# Interface chemistry of a minibinder against an ArsR/SmtB family transcription factor

The target is an ArsR/SmtB family transcription factor from *Fibrella forsythiae*. Its site is almost entirely helical, combining nonpolar surfaces from both ends of the chain with a group of basic residues.

Target sequence: MPYQPTSTFEQAAYLLKGIAHPLRMQILKLLEQTPGLSVTDLMDRLQAEQSLVSHHLTRMRRKGLVVAEREGKNAYYSLSDQRFVTIIDLILDSRQLKALLGKAARGLAT

The starting minibinder has 66 residues, forming two helices joined by a loop.

Starting sequence: SEERRRELERREDELLDRAMQLARELLRIAAQDREDDESNREFLRTFREFVQTFEEAVQTAAELRQ

No binding measurements enter this account; all structures and outcomes are computed. Each design is made from, and compared with, the best design so far, initially the starting sequence. Mutated residues always belong to the binder.

## 1. Ala30 to Val, Ala31 to Ser, Glu35 to Asp

Ala30 and Ala31 end the first helix against target Ala20 and Pro22, while loop residue Glu35 forms salt bridges with target Arg59 and Lys63. The variant is predicted to be a far worse binder than the starting design. No reliable pose emerges; crowding, added polarity or the shorter reach of aspartate could each be responsible.

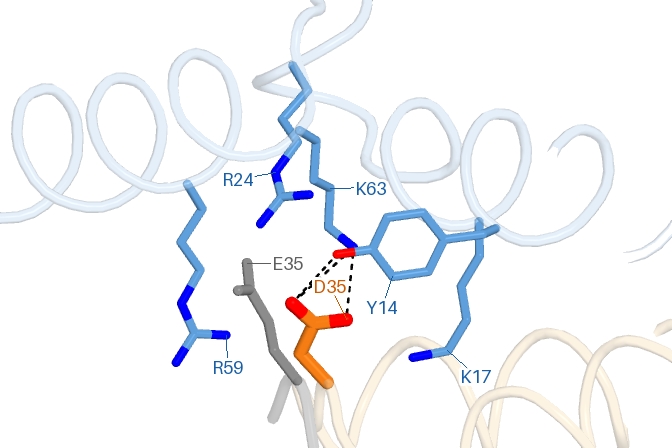
Glu35 to Asp near target Arg59 and Lys63, with the old side chain gray, the new one orange and target residues blue. Each close-up shows one of several predicted models, with close polar atoms joined by dashes; the text follows the consensus of the predictions, so the two can differ.

## 2. Glu12 to Asp, Leu16 to Glu, Phe43 to Gln

Binder Glu12 and Leu16 touch target Leu101 and Lys98 respectively, and Phe43, in the second helix, covers target Ala13, Leu16 and Lys17. Here the mutations sharply lower predicted binding. The binder's placement becomes uncertain, plausibly because polar groups replace hydrophobic packing on both helices.

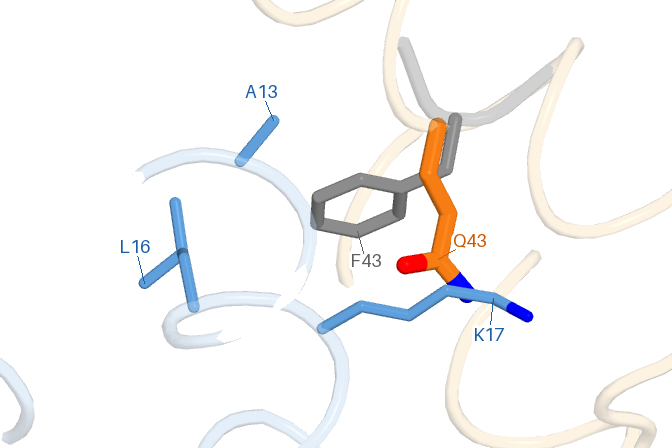
Phe43 to Gln, overlaid on the earlier pose, with target Ala13, Leu16 and Lys17.

## 3. Leu16 to Arg, Ala30 to Tyr

Binder Leu16 rests against target Lys98, and Ala30 against target Ala20. The pair of mutations is a large loss for modelled binding, leaving no dependable pose. Arginine may repel the lysine, and tyrosine may not fit a space occupied by a methyl group.

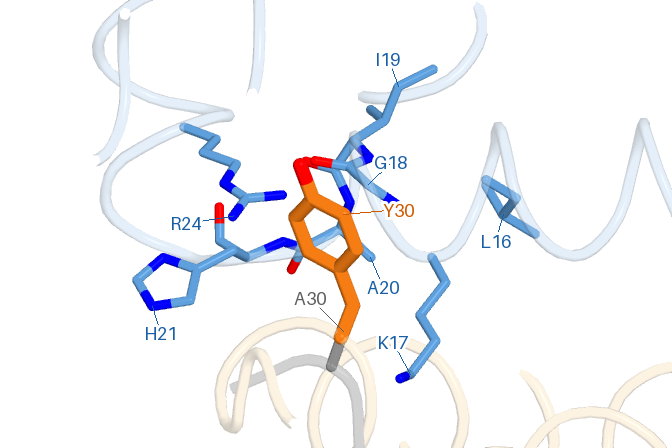
Ala30 to Tyr, overlaid on the earlier pose, near target Ala20 and His21.

## 4. Glu12 to Met, Glu35 to Lys

Glu12 lies against target Leu101, and Glu35 pairs with target Arg59 and Lys63. For this variant, computed affinity declines steeply, and the complex is poorly defined. Charge reversal beside basic residues is the likelier cause, although the methionine is not tested separately.

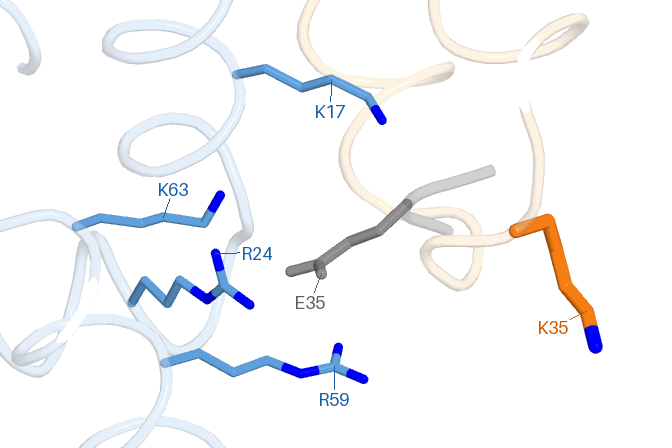
Glu35 to Lys, overlaid on the earlier pose, with target Arg59 and Lys63.

## 5. Phe50 to Leu, Gln59 to Leu

In the second helix, Phe50 contacts target Leu97 and Gln59 grazes target Leu108. Following the mutations, the complex shows essentially unchanged predicted binding, and neither is kept. Leu50 has no stable target contact and Leu59 remains marginal, suggesting that neither original side chain is essential.

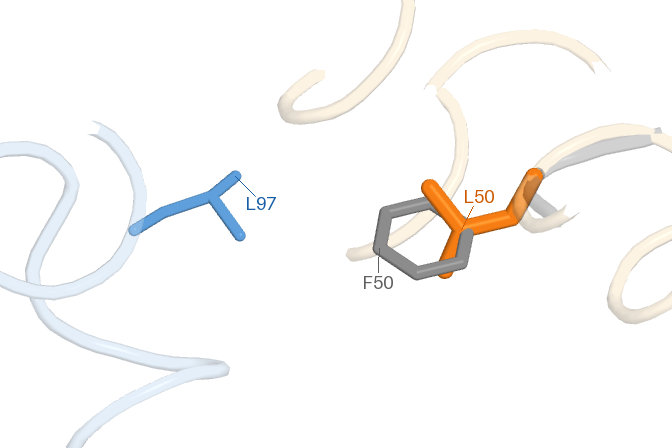
Phe50 to Leu beside target Leu97.

## 6. Leu16 to Trp, Ser39 to Phe, Asn40 to Ile

Binder Leu16 meets target Lys98. Early in the second helix, Ser39 and Asn40 hydrogen-bond to target Lys17, with Asn40 also touching target Tyr14. The variant is expected to bind far worse than the best design so far. It has no convincing pose, perhaps because the nonpolar side chains at 39 and 40 cannot accept the lysine's hydrogen bonds.

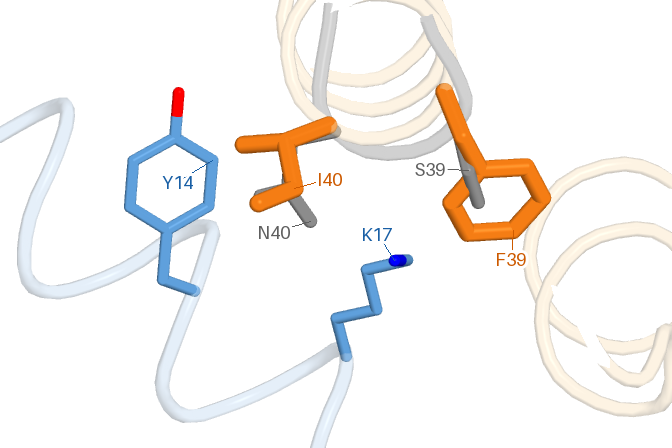
Ser39 to Phe and Asn40 to Ile, overlaid on the earlier pose, with target Tyr14 and Lys17.

## 7. Met20 to Gln, Ala23 to Leu

Midway along the first helix, Met20 lies against target Ser94 and Leu97, while Ala23 makes no consistent target contact. Here the mutations raise predicted binding, and both are carried forward. Leu23 reaches target Ile91, and Gln20 retains only the Ser94 contact. Leucine probably fills a hydrophobic gap, and glutamine may suit the polar serine, but their contributions are not separated.

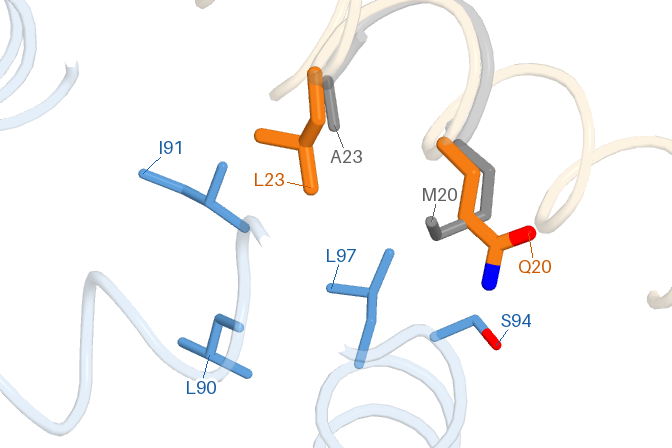
Met20 to Gln and Ala23 to Leu with target Ile91, Ser94 and Leu97.

## 8. Phe50 to Tyr, Val58 to Ile, Ala61 to Gly

Phe50 touches target Leu97, Val58 sits among target Leu101, Ala104 and Leu108, and Ala61 meets target Leu101. The combination is a large loss for computed binding. Ile58 keeps only Leu101, Tyr50 and Gly61 merely brush the target, and binder Phe54 and Ala57 lose target Leu100 and Leu101 respectively. Packing along the second helix appears to loosen, and a new salt bridge from binder Arg48 to target Glu10 does not compensate.

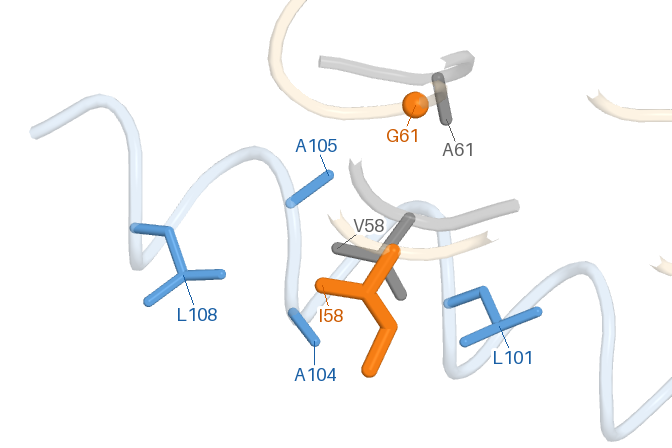
Val58 to Ile and Ala61 to Gly with target Leu101, Ala104, Ala105 and Leu108.

## 9. Gln20 to Met, Leu23 to Phe, Thr46 to Ile

Gln20 contacts target Ser94 and Leu23 target Ile91; Thr46, in the second helix, has no regular target partner. For this variant, predicted affinity declines greatly. Met20 and Phe23 both reach target Leu97, and binder Asp17 pairs with target Lys98, yet losses include binder Leu27 against target Ala20. The phenyl ring may displace the first helix, though the contacts do not clearly explain so large a decline.

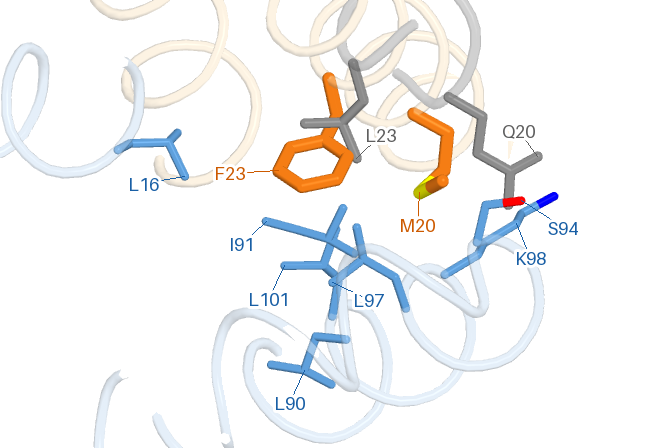
Gln20 to Met and Leu23 to Phe with target Ile91, Ser94, Leu97 and Lys98.

## 10. Leu23 to Ile, Phe43 to Tyr

Leu23 rests on target Ile91, and Phe43 on target Ala13, Leu16 and Lys17. Following the mutations, the complex shows severely impaired modelled binding. Ile23 only skims target Ile91 and Leu97, and Tyr43 loses target Leu16. Even altered branching or an added hydroxyl may be enough to spoil the fit.

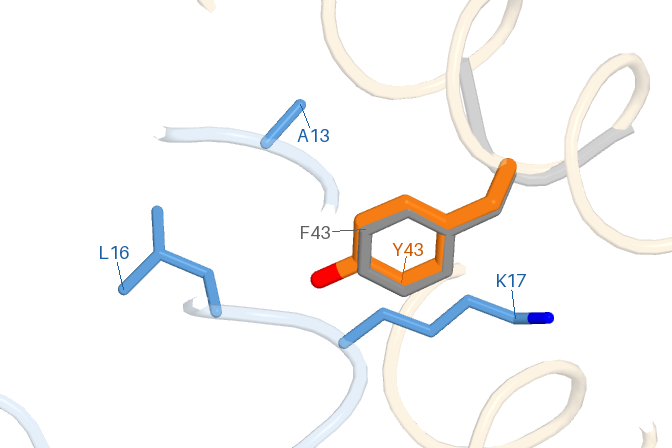
Phe43 to Tyr with target Ala13, Leu16 and Lys17.

## 11. Arg34 to Lys, Arg65 to Leu

Loop residue Arg34 makes a backbone hydrogen bond to target Lys17. Arg65, near the binder's end, touches target Ala105 and the like-charged Arg106. The variant is predicted to bind about as well as the best design so far and is not retained. Lys34 preserves the backbone bond, while Leu65 removes the charge conflict and adds target Ala109, without evident net benefit.

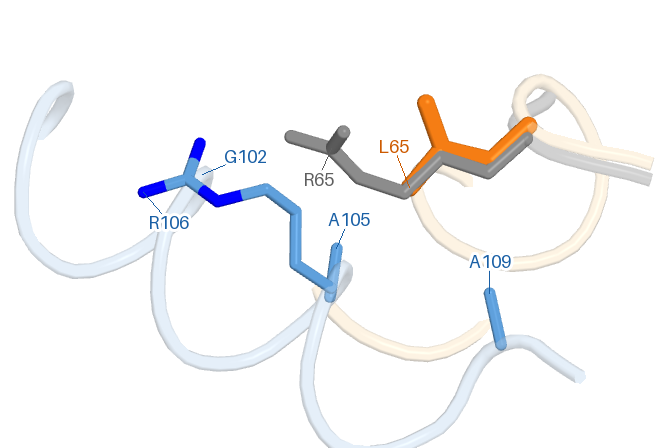
Arg65 to Leu with target Ala105, Arg106 and Ala109.

## 12. Asn40 to Thr, Leu44 to Phe

Asn40 engages target Tyr14 and Lys17, and Leu44, a turn further on, lies against target Phe9 and Glu10. Here the mutations greatly lower expected binding, and no trustworthy pose remains. Threonine may fall short of the lysine, or phenylalanine may crowd the target helix.

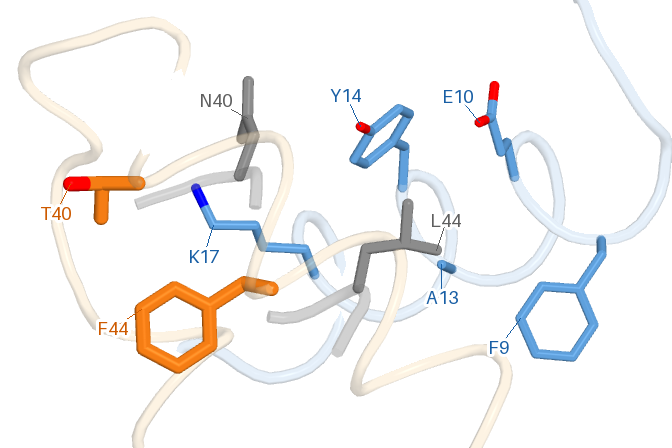
Asn40 to Thr and Leu44 to Phe, overlaid on the earlier pose, with target Phe9, Glu10, Tyr14 and Lys17.

## 13. Leu16 to Trp, Ala61 to Val, Arg65 to Leu

Binder Leu16 now contacts target Leu97, Lys98 and Leu101; Ala61 meets target Leu101, and Arg65 target Ala105 and Arg106. The combination is a gain for predicted binding, and all three mutations are carried forward. Trp16 keeps the same partners, Val61 and neighbouring Val58 gain target Ala105, and Leu65 adds target Ala109.

Since Leu65 brings no apparent gain in design 11, fuller hydrophobic packing at 16 or 61 is the likelier explanation. The tolerance of Trp16 also points to positions 39 and 40 as the problem in design 6.

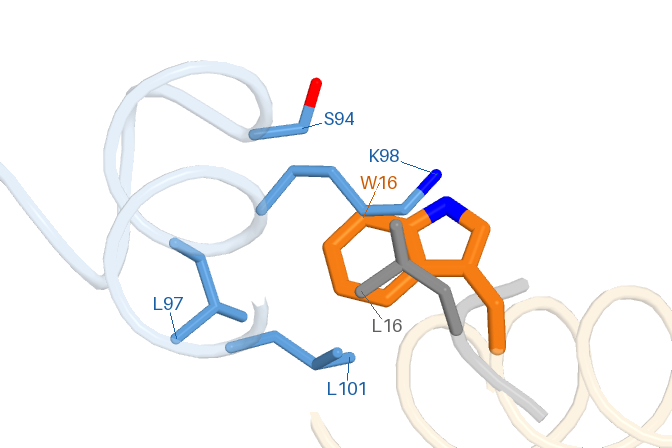
Leu16 to Trp with target Leu97, Lys98 and Leu101.

## 14. Ile29 to Leu, Ala30 to Ile, Ala31 to Ser

Ile29 lightly touches target Lys17, while Ala30 and Ala31 sit against target Ala20 and Pro22. For this variant, modelled affinity declines sharply, with no settled pose. As in design 1, a branched residue at 30 accompanies serine at 31, and either could disturb the close approach of the helix end.

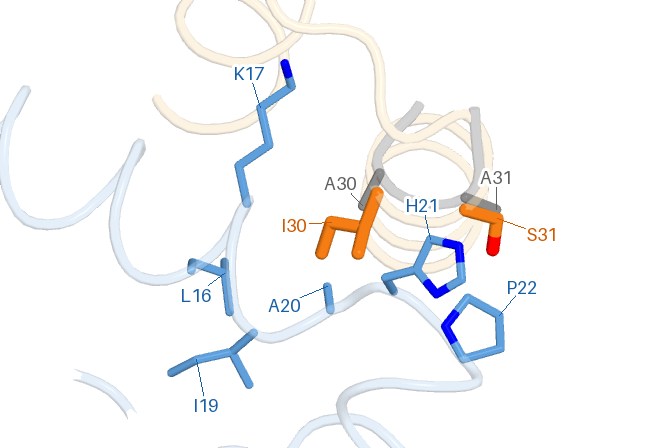
Ala30 to Ile and Ala31 to Ser, overlaid on the earlier pose, with target Ala20 and Pro22.

## 15. Leu27 to Tyr, Ala30 to Gln

Leu27, in the first helix, spans target Ala20 and Ile91, and Ala30 shares the Ala20 contact. Following the mutations, the complex shows heavily impaired predicted binding. The binder cannot be placed reliably, perhaps because this compact nonpolar patch excludes larger, more polar side chains.

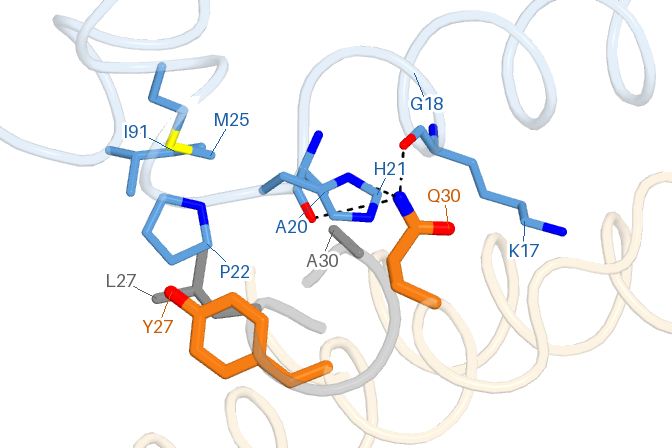
Leu27 to Tyr and Ala30 to Gln with target Ala20, Met25 and Ile91.

## 16. Ala31 to Arg, Phe43 to Met

Ala31 abuts target Pro22, and Phe43 lies across target Ala13, Leu16 and Lys17. The variant is computed to be a far worse binder than the best design so far, and its pose is unresolved. Arginine brings bulk and positive charge near a basic region, while flexible methionine may substitute poorly for a flat ring.

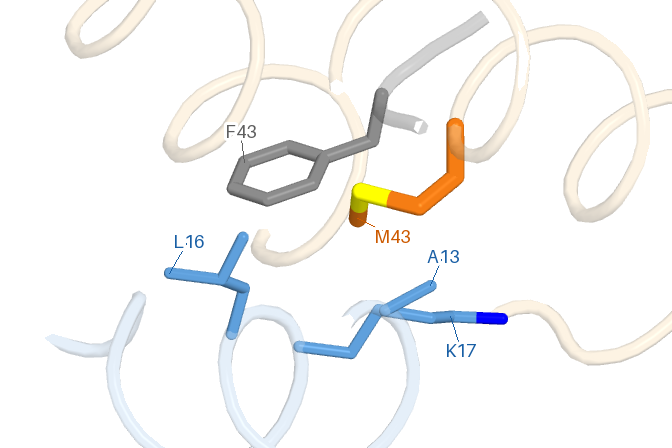
Phe43 to Met with target Ala13, Leu16 and Lys17.

## 17. Glu35 to Pro, Ala57 to Gly

Glu35 forms salt bridges with target Arg59 and Lys63, and Ala57 touches target Leu101. Here the mutations strongly lower predicted binding, leaving no credible pose. Proline removes the charge and may distort the loop, while glycine removes a packing methyl group and may destabilize the second helix.

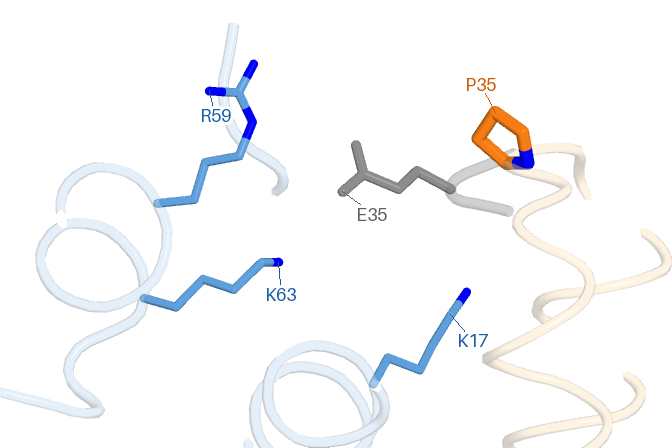
Glu35 to Pro with target Lys17, Arg59 and Lys63.

## What the target wants from a binder

The overall best is design 13, which is predicted to bind far better than the start. It carries Leu16 to Trp, Met20 to Gln, Ala23 to Leu, Ala61 to Val and Arg65 to Leu.

Final sequence: SEERRRELERREDELWDRAQQLLRELLRIAAQDREDDESNREFLRTFREFVQTFEEAVQTVAELLQ

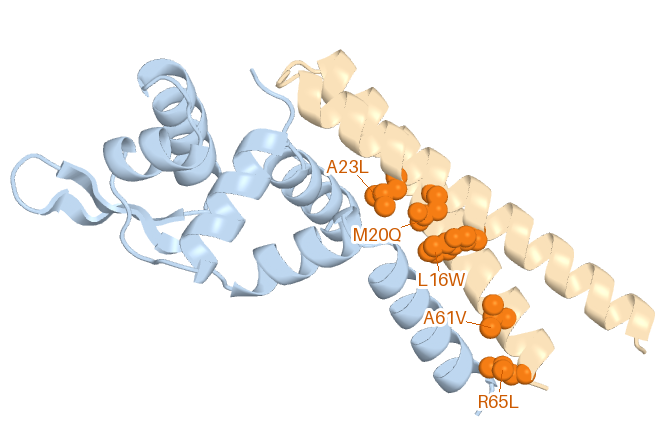
The final complex, with the target pale blue, the binder pale orange and side chains that differ from the start as orange spheres.

Because mutations come in groups, preferences at single positions remain inferences. The predictions favor hydrophobic coverage of the target's C-terminal region: binder Leu23 on target Ile91, and binder Trp16, Phe54, Ala57, Val58 and Val61 around target Leu101. Binder positions 34, 50, 59 and 65 tolerate at least some change.

Toward the target's N-terminus, they favor the original fit. Binder Leu27 and the small Ala30 and Ala31 cover target Ala20 and Pro22, while binder Phe43, Leu44 and Phe47 cover target Phe9, Ala13 and Leu16. In and beside the loop, binder Ser39 and Asn40 offer hydrogen-bond acceptors to target Lys17, and acidic binder Asp33 and Glu35 face target Arg24, Arg59 and Lys63.

The predictions disfavor enlarging binder positions 27, 30 or 31, reshaping Leu23 or Phe43, replacing Glu35 or the polar partners of target Lys17, and introducing glycine into the contact face of the second helix.